Nanobody variants against a NUMOD4 domain-containing protein from Cytophagales

Target sequence, possibly a single domain of the protein: MAKKVSFMHLVDRVWDIQGFPNYFFGHDKQLYRFDSRGQVKINKRVVIGTTQGYVLKRKFYSLSQLRPLLRRSSSCEQPIIDHPADS

Starting nanobody (VHH): QVQLVESGGGMVQPGGSLRLSCAASGFTVRDSGMSWVRRAPGKGPEWVSVISARRGVVSYADSVEGRFTISRDNAKNTLYLQMNSLKPEDTALYYCARDEAGTPFSNEIYWGQGTQVTVSS

The two are predicted to dock like this:
Amino acid sequence: MAKKVSFMHLVDRVWDIQGFPNYFFGHDKQLYRFDSRGQVKINKRVVIGTTQGYVLKRKFYSLSQLRPLLRRSSSCEQPIIDHPADS
Amino acid sequence: QVQLVESGGGMVQPGGSLRLSCAASGFTVRDSGMSWVRRAPGKGPEWVSVISARRGVVSYADSVEGRFTISRDNAKNTLYLQMNSLKPEDTALYYCARDEAGTPFSNEIYWGQGTQVTVSS
């Protein structure tokens, strides 16, 4: 019954979003955010009408609005650790 | 050139196991994000699993987590999907894909013809 919890702790950080330092896209192409306690939470894609996007800081942004803000995370940034003991 | 060849599919009864292979050439599997995607009859593509470039961080769709395991053999330049506790709903054409998208919004590119997995009693 309790086998599905830890998957969210092992995310490799791939894309950052300019202006939204607490948000990133993982290797699985999902959007994640750091909450106020530093924990990583999934931020699911939303569809409003026919427009896909995400809610960042309580405001909706379409994929077109986010695309120019994307930055590839470099090796100099702090990637998400893949070892279960550190999550 | 870049090639991905899937194999290991077949017919199996519910509860059975299969191991899919994806032999890659023209690039190094370890240096790429690699995925398994499946397409069930009459349905669009469904992401199954992904392994990140270099570090090898793995992720799974909820529907397969705990039953499927993605892995790679860097010496053989090959990606694997171990499928256990198979269910009829796992019936699909399975593809491996190299993640070359310039954004997280792009669909993955299907490189081979896929390998059919059929789970039926």

Residues are numbered sequentially along each chain, not by an antibody scheme. In the starting complex, the binder's CDR3 set Pro104 and Phe105 into a largely hydrophobic patch formed by target Trp15, Phe25, Leu63, Leu66 and Leu70, with Lys29 and Arg67 alongside. Binder Asp99 formed a salt bridge with that lysine, while CDR2 covered the target loop residues Leu10, Asp12, His27 and Asp28.

All structures and mutation effects here were predicted by a model, not measured. Each variant was built on the best design so far, the incumbent, and compared with it.

1. The pair p.Val58Thr and p.Pro104Glu lowered predicted affinity. Binder Val58 had only grazed target Leu10 and His27, whereas Pro104 had nestled against target Trp15, Phe25, Lys29 and Leu70. The model could not place the variant reliably. Burying a carboxylate in that greasy patch is the likelier problem, although the two mutations were not separated here.

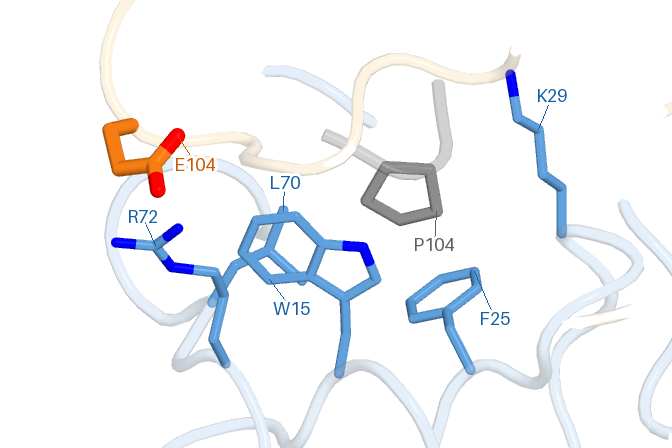
Binder p.Pro104Glu, overlaid on the earlier pose, with target Trp15, Phe25, Lys29, Leu70 and Arg72 (old side chain gray, new orange, target blue). Only one of the repeated predictions is pictured each time, with dashes for its possible hydrogen bonds; the text counts only contacts that most of the models share.

2. With p.Glu108Arg in CDR3, the variant scored below the starting design. Glu108 had made no lasting contact with the target, and the arginine version had no dependable binding geometry, so the contacts do not explain the cost of this charge reversal.

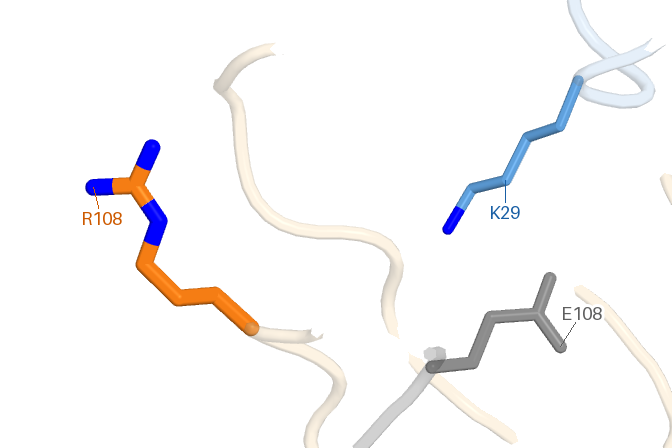
Binder p.Glu108Arg, overlaid on the earlier pose, with target Lys29.

3. The CDR3 mutation p.Gly102Trp made binding less likely, by the model. The glycine had just brushed target Trp15, and with tryptophan the placement of the binder became uncertain. A rigid, bulky indole may be hard to fit at this point in the loop. The starting design remained the incumbent.

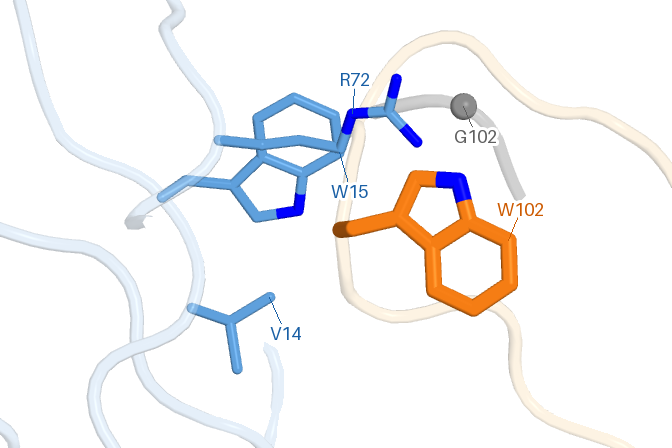
Binder p.Gly102Trp, overlaid on the earlier pose, with target Val14, Trp15 and Arg72.

4. With p.Ser32Tyr in CDR1, predicted affinity rose, and the variant became the incumbent. Neither serine nor tyrosine touched the target consistently, but binder Arg55 in CDR2 gained a hydrogen bond to the backbone of target Glu77. The benefit may therefore have been indirect, perhaps through the ring influencing how neighboring loops sat.

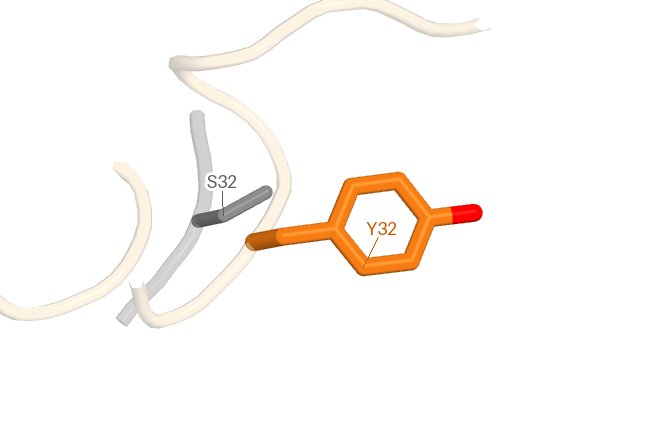
Binder p.Ser32Tyr, with no target residue near enough to draw.

5. Combining p.Arg55Gly with p.Pro104Ile sent predicted affinity far below the incumbent's. Binder Arg55 had held a salt bridge to target Asp12 as well as its bond to Glu77, and glycine has no side chain to supply either. Isoleucine kept position 104 hydrophobic but gave up the proline ring that had fitted against target Trp15 and Phe25. No reliable complex emerged, and either change could have been responsible.

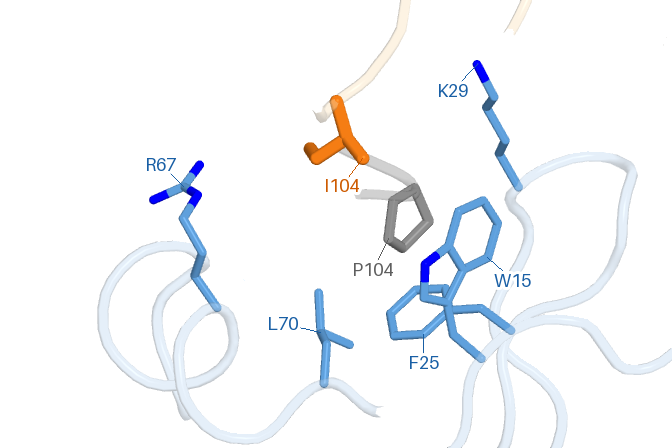
Binder p.Pro104Ile, overlaid on the earlier pose, with target Trp15, Phe25, Lys29, Arg67 and Leu70.

6. The variant carrying p.Ala53Asp and p.Phe105Ile was much less likely to bind, by the model. Binder Ala53 had lightly touched target Asp12, so an aspartate there could bring like charges together. Binder Phe105 had lain against target Phe25, Leu63, Leu66, Arg67 and Leu70, a broad surface that the smaller, branched isoleucine would probably cover poorly. Both explanations are tentative, since the mutations came together and the model settled on no clear arrangement.

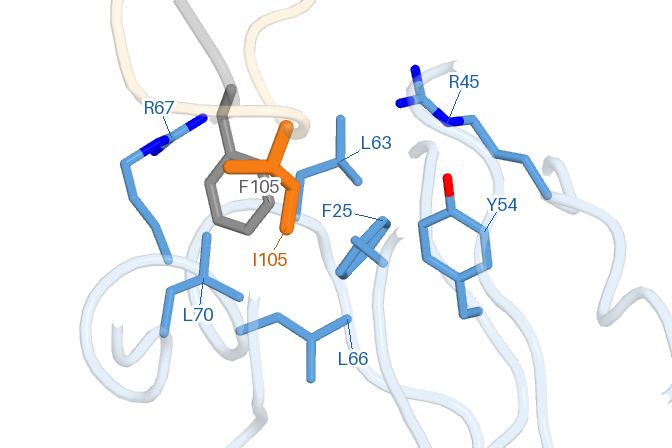
Binder p.Phe105Ile with target Phe25, Arg45, Tyr54, Leu63, Leu66, Arg67 and Leu70.

7. Together, p.Gly33Leu and p.Gly102Arg scored above the incumbent, and both were carried forward. In CDR1, Leu33 reached target His27, where glycine had made no regular contact. Arg102 turned a glancing contact with target Trp15 into a backbone hydrogen bond, while binder Arg55 lost its bond to target Glu77. Neither mutation can take sole credit, but position 102 evidently could hold a large residue, suggesting that tryptophan's earlier trouble lay in shape or chemistry more than size.

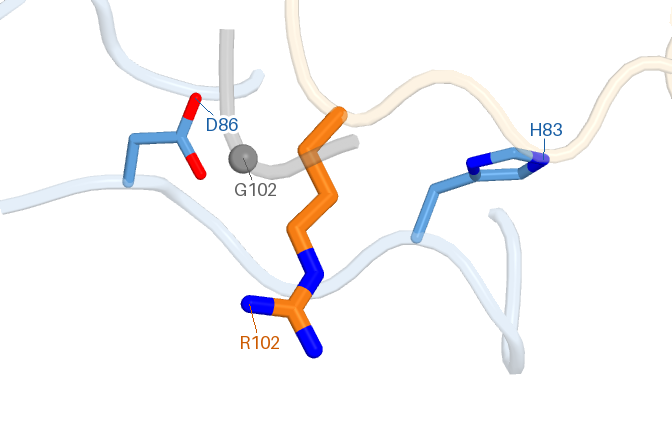
Binder p.Gly102Arg with target His83 and Asp86.

8. On this new background, p.Glu108Arg was expected to reduce affinity and was not kept. Neither the glutamate nor the arginine engaged the target in any steady way, leaving the drop without a visible cause at the interface.

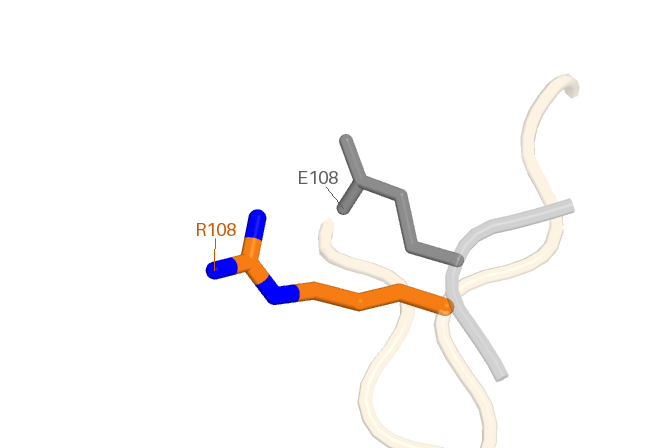
Binder p.Glu108Arg, with no target residue within drawing range.

9. Pairing p.Ser106Glu with p.Glu108Arg left predicted affinity about the same, so the incumbent stayed. Binder position 106 kept its backbone hydrogen bond to target Lys29, an interaction that needs no particular side chain, and Arg108 now rested against target His83. Because the arginine alone had scored lower on the same background, Glu106 appears to have offset its cost.

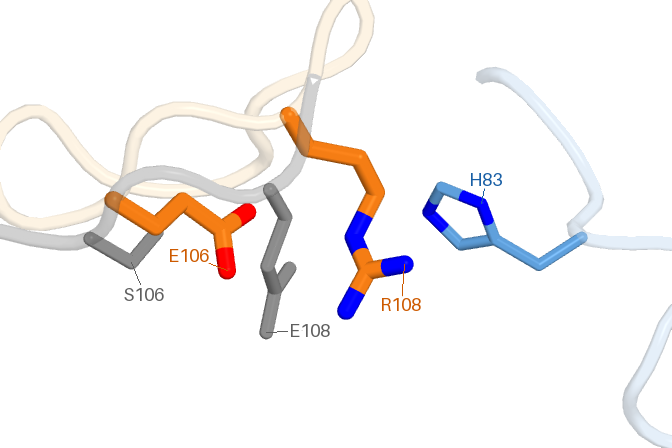
Binder p.Ser106Glu and p.Glu108Arg with target His83.

10. With p.Tyr32Val and p.Ser59Asn, predicted affinity fell sharply. In CDR2, Ser59 had both hydrogen-bonded to target His27 and fitted closely against it, and asparagine retained only the hydrogen bond. Position 32 had no persistent target contact with either side chain. These modest changes hardly account for so large a fall, though removing the tyrosine that helped in variant 4 may have contributed.

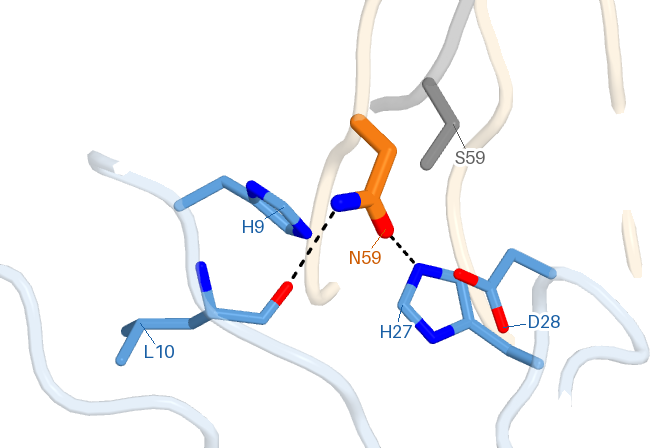
Binder p.Ser59Asn with target His9, Leu10, His27 and Asp28.

11. The single CDR3 mutation p.Ile109Tyr scored far above the incumbent and replaced it. Residue 109 had no stable target contact before or after, but the binder shifted on the target. Its Tyr32 now lay against target Gln78 and Pro79, and its Leu33 gained a backbone hydrogen bond to Gln78. The new tyrosine plausibly acted within the nanobody, favoring an arrangement that brought CDR1 against the target's C-terminal stretch.

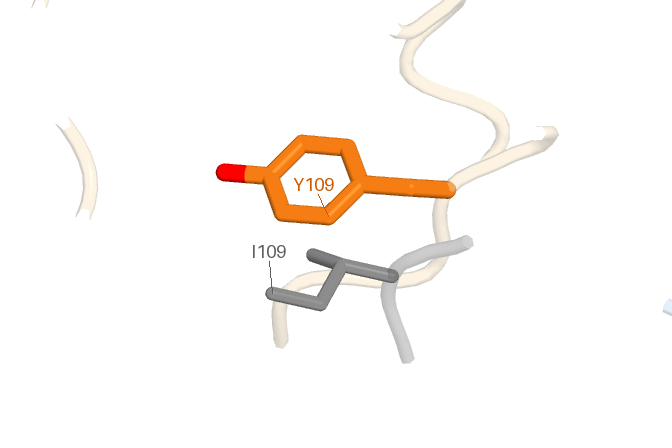
Binder p.Ile109Tyr, with no target residue close enough to show.

12. Introducing p.Asp99Tyr in CDR3 made predicted affinity much lower. The aspartate had formed a salt bridge with target Lys29 and a backbone hydrogen bond with target Gln78, and the model found no convincing placement without it. Tyrosine removes the negative charge and adds a large ring, so lost charge pairing, crowding or both could explain the result.

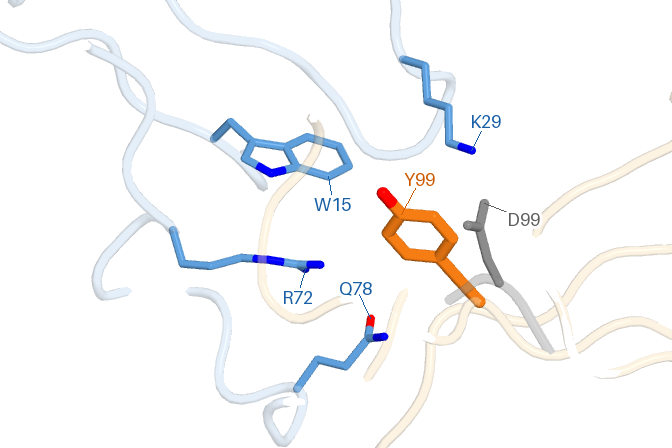
Binder p.Asp99Tyr, overlaid on the earlier pose, with target Trp15, Lys29, Arg72 and Gln78.

13. Added to the Tyr109 incumbent, p.Glu108Arg scored about level and was not adopted. Where glutamate had no regular partner, arginine leaned on target His83 and hydrogen-bonded to it. Binder Glu100 also gained a backbone hydrogen bond to His83, while binder Ala101 lost its own to target Arg72. These changes may have roughly cancelled. The same mutation had scored lower in variants 2 and 8, so its effect depended on the surrounding design.

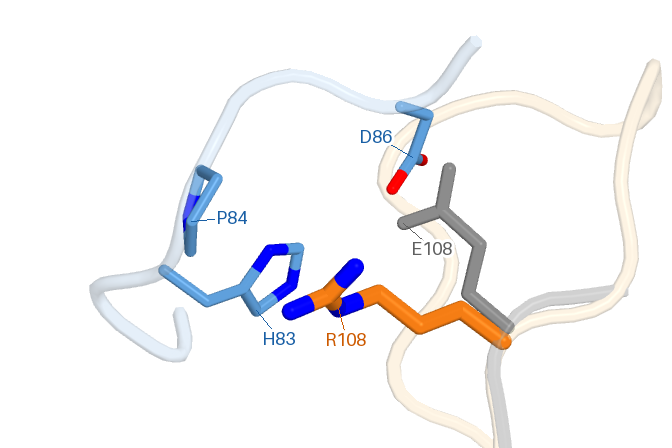
Binder p.Glu108Arg with target His83, Pro84 and Asp86.

14. The combination of p.Val58Thr and p.Glu108Arg left predicted affinity essentially unchanged, and the incumbent stood. Valine had skimmed target Leu10 and His27, and threonine skimmed only His27. Arg108 contacted target His83 and Asp86, and binder Arg102 gained a backbone hydrogen bond to Asp86, with no net benefit. The apparent tolerance of Thr58 supports the suspicion that Glu104 was the main liability in variant 1.

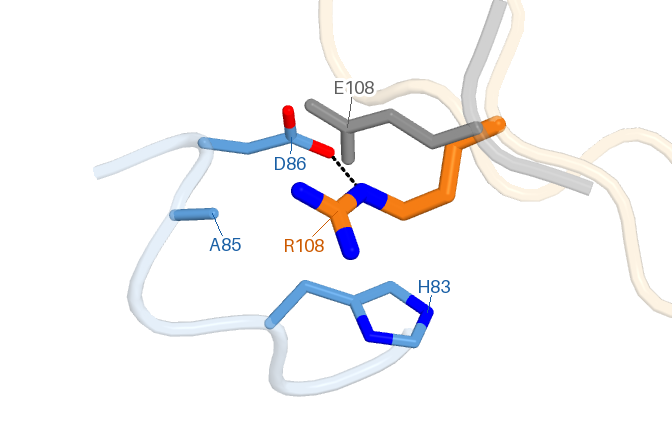
Binder p.Glu108Arg with target His83, Ala85 and Asp86.

15. On the same incumbent, p.Ser106Glu with p.Glu108Arg gave higher predicted affinity, and both were kept. Glu106 preserved the backbone hydrogen bond to target Lys29, Arg108 settled against target His83, and binder Arg102 gained a salt bridge with target Asp82. Comparison with variant 13 points to Glu106 as the difference, at least alongside Arg108. It may have balanced the loop's added positive charge, which would also fit variant 9, but it was never tested alone.

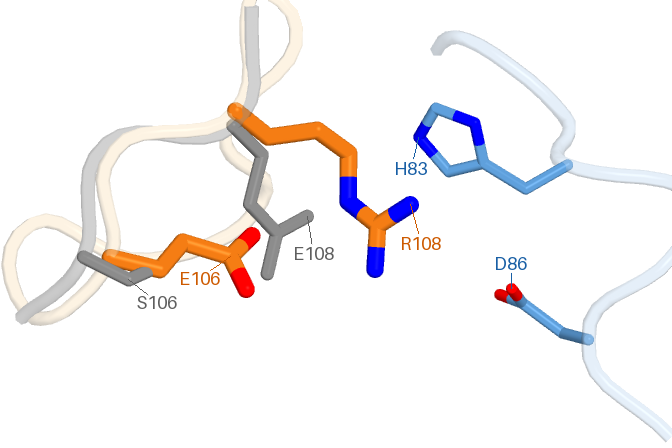
Binder p.Ser106Glu and p.Glu108Arg with target His83 and Asp86.

16. In CDR2, p.Val50His lowered predicted affinity and was dropped. Valine had only just reached target His27 and Asp28, and histidine pressed more fully against both. However, binder Ser52 lost its close fit with target Asp12, and binder Val57 lost its fit with target Val11 and Asp12. The larger side chain may have propped CDR2 away from that loop.

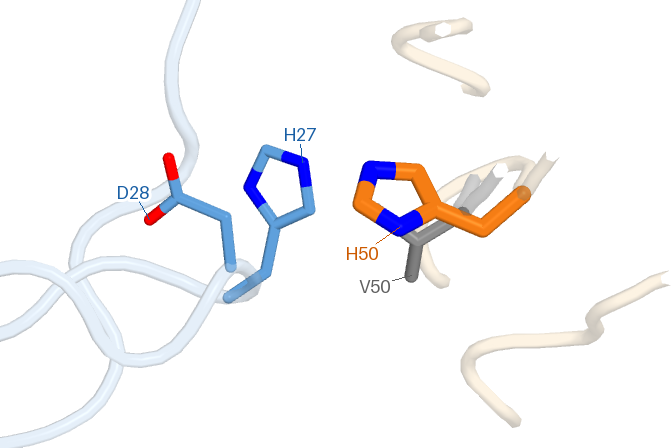
Binder p.Val50His with target His27 and Asp28.

The best design overall was variant 15, with predicted affinity far above the start and a confidently modelled interface. It carried p.Ser32Tyr, p.Gly33Leu, p.Gly102Arg, p.Ser106Glu, p.Glu108Arg and p.Ile109Tyr.

Final sequence: QVQLVESGGGMVQPGGSLRLSCAASGFTVRDYLMSWVRRAPGKGPEWVSVISARRGVVSYADSVEGRFTISRDNAKNTLYLQMNSLKPEDTALYYCARDEARTPFENRYYWGQGTQVTVSS

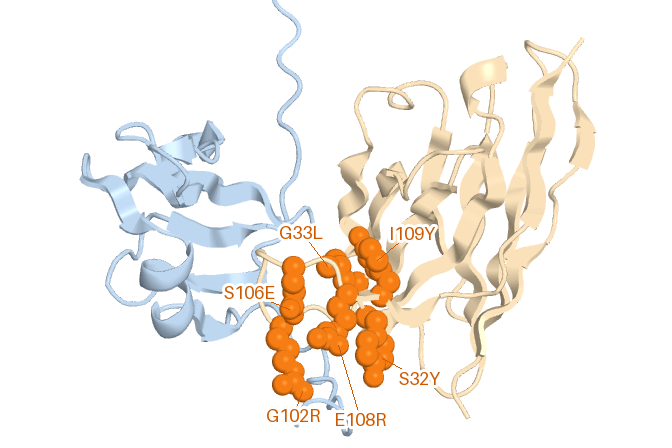
The whole final complex, with the target pale blue, the binder pale orange and side chains that differ from the start as orange spheres.

For this target, the predictions favored a CDR3 with proline at 104 and phenylalanine at 105 on the hydrophobic patch, plus aspartate at 99 to pair with target Lys29. In CDR2, they favored compact residues (Val50, Ser52, Val57 and Ser59) along the target's Asp12 and His27 loops, with Arg55 supplying a positive charge for Asp12.

The best model also engaged the target's C-terminal stretch, from Glu77 to His83, through an aromatic residue at binder position 32, the backbone of Leu33 and arginines at 102 and 108. Tyrosine at 109 was strongly favored, apparently indirectly, while Arg108 was part of a gain only with Glu106 and Tyr109 present.

The predictions argued against histidine at 50, tyrosine at 99 and tryptophan at 102. On the less certain evidence of paired mutations, they also discouraged an acid at 53 and replacing Tyr32, Arg55, Ser59, Pro104 or Phe105.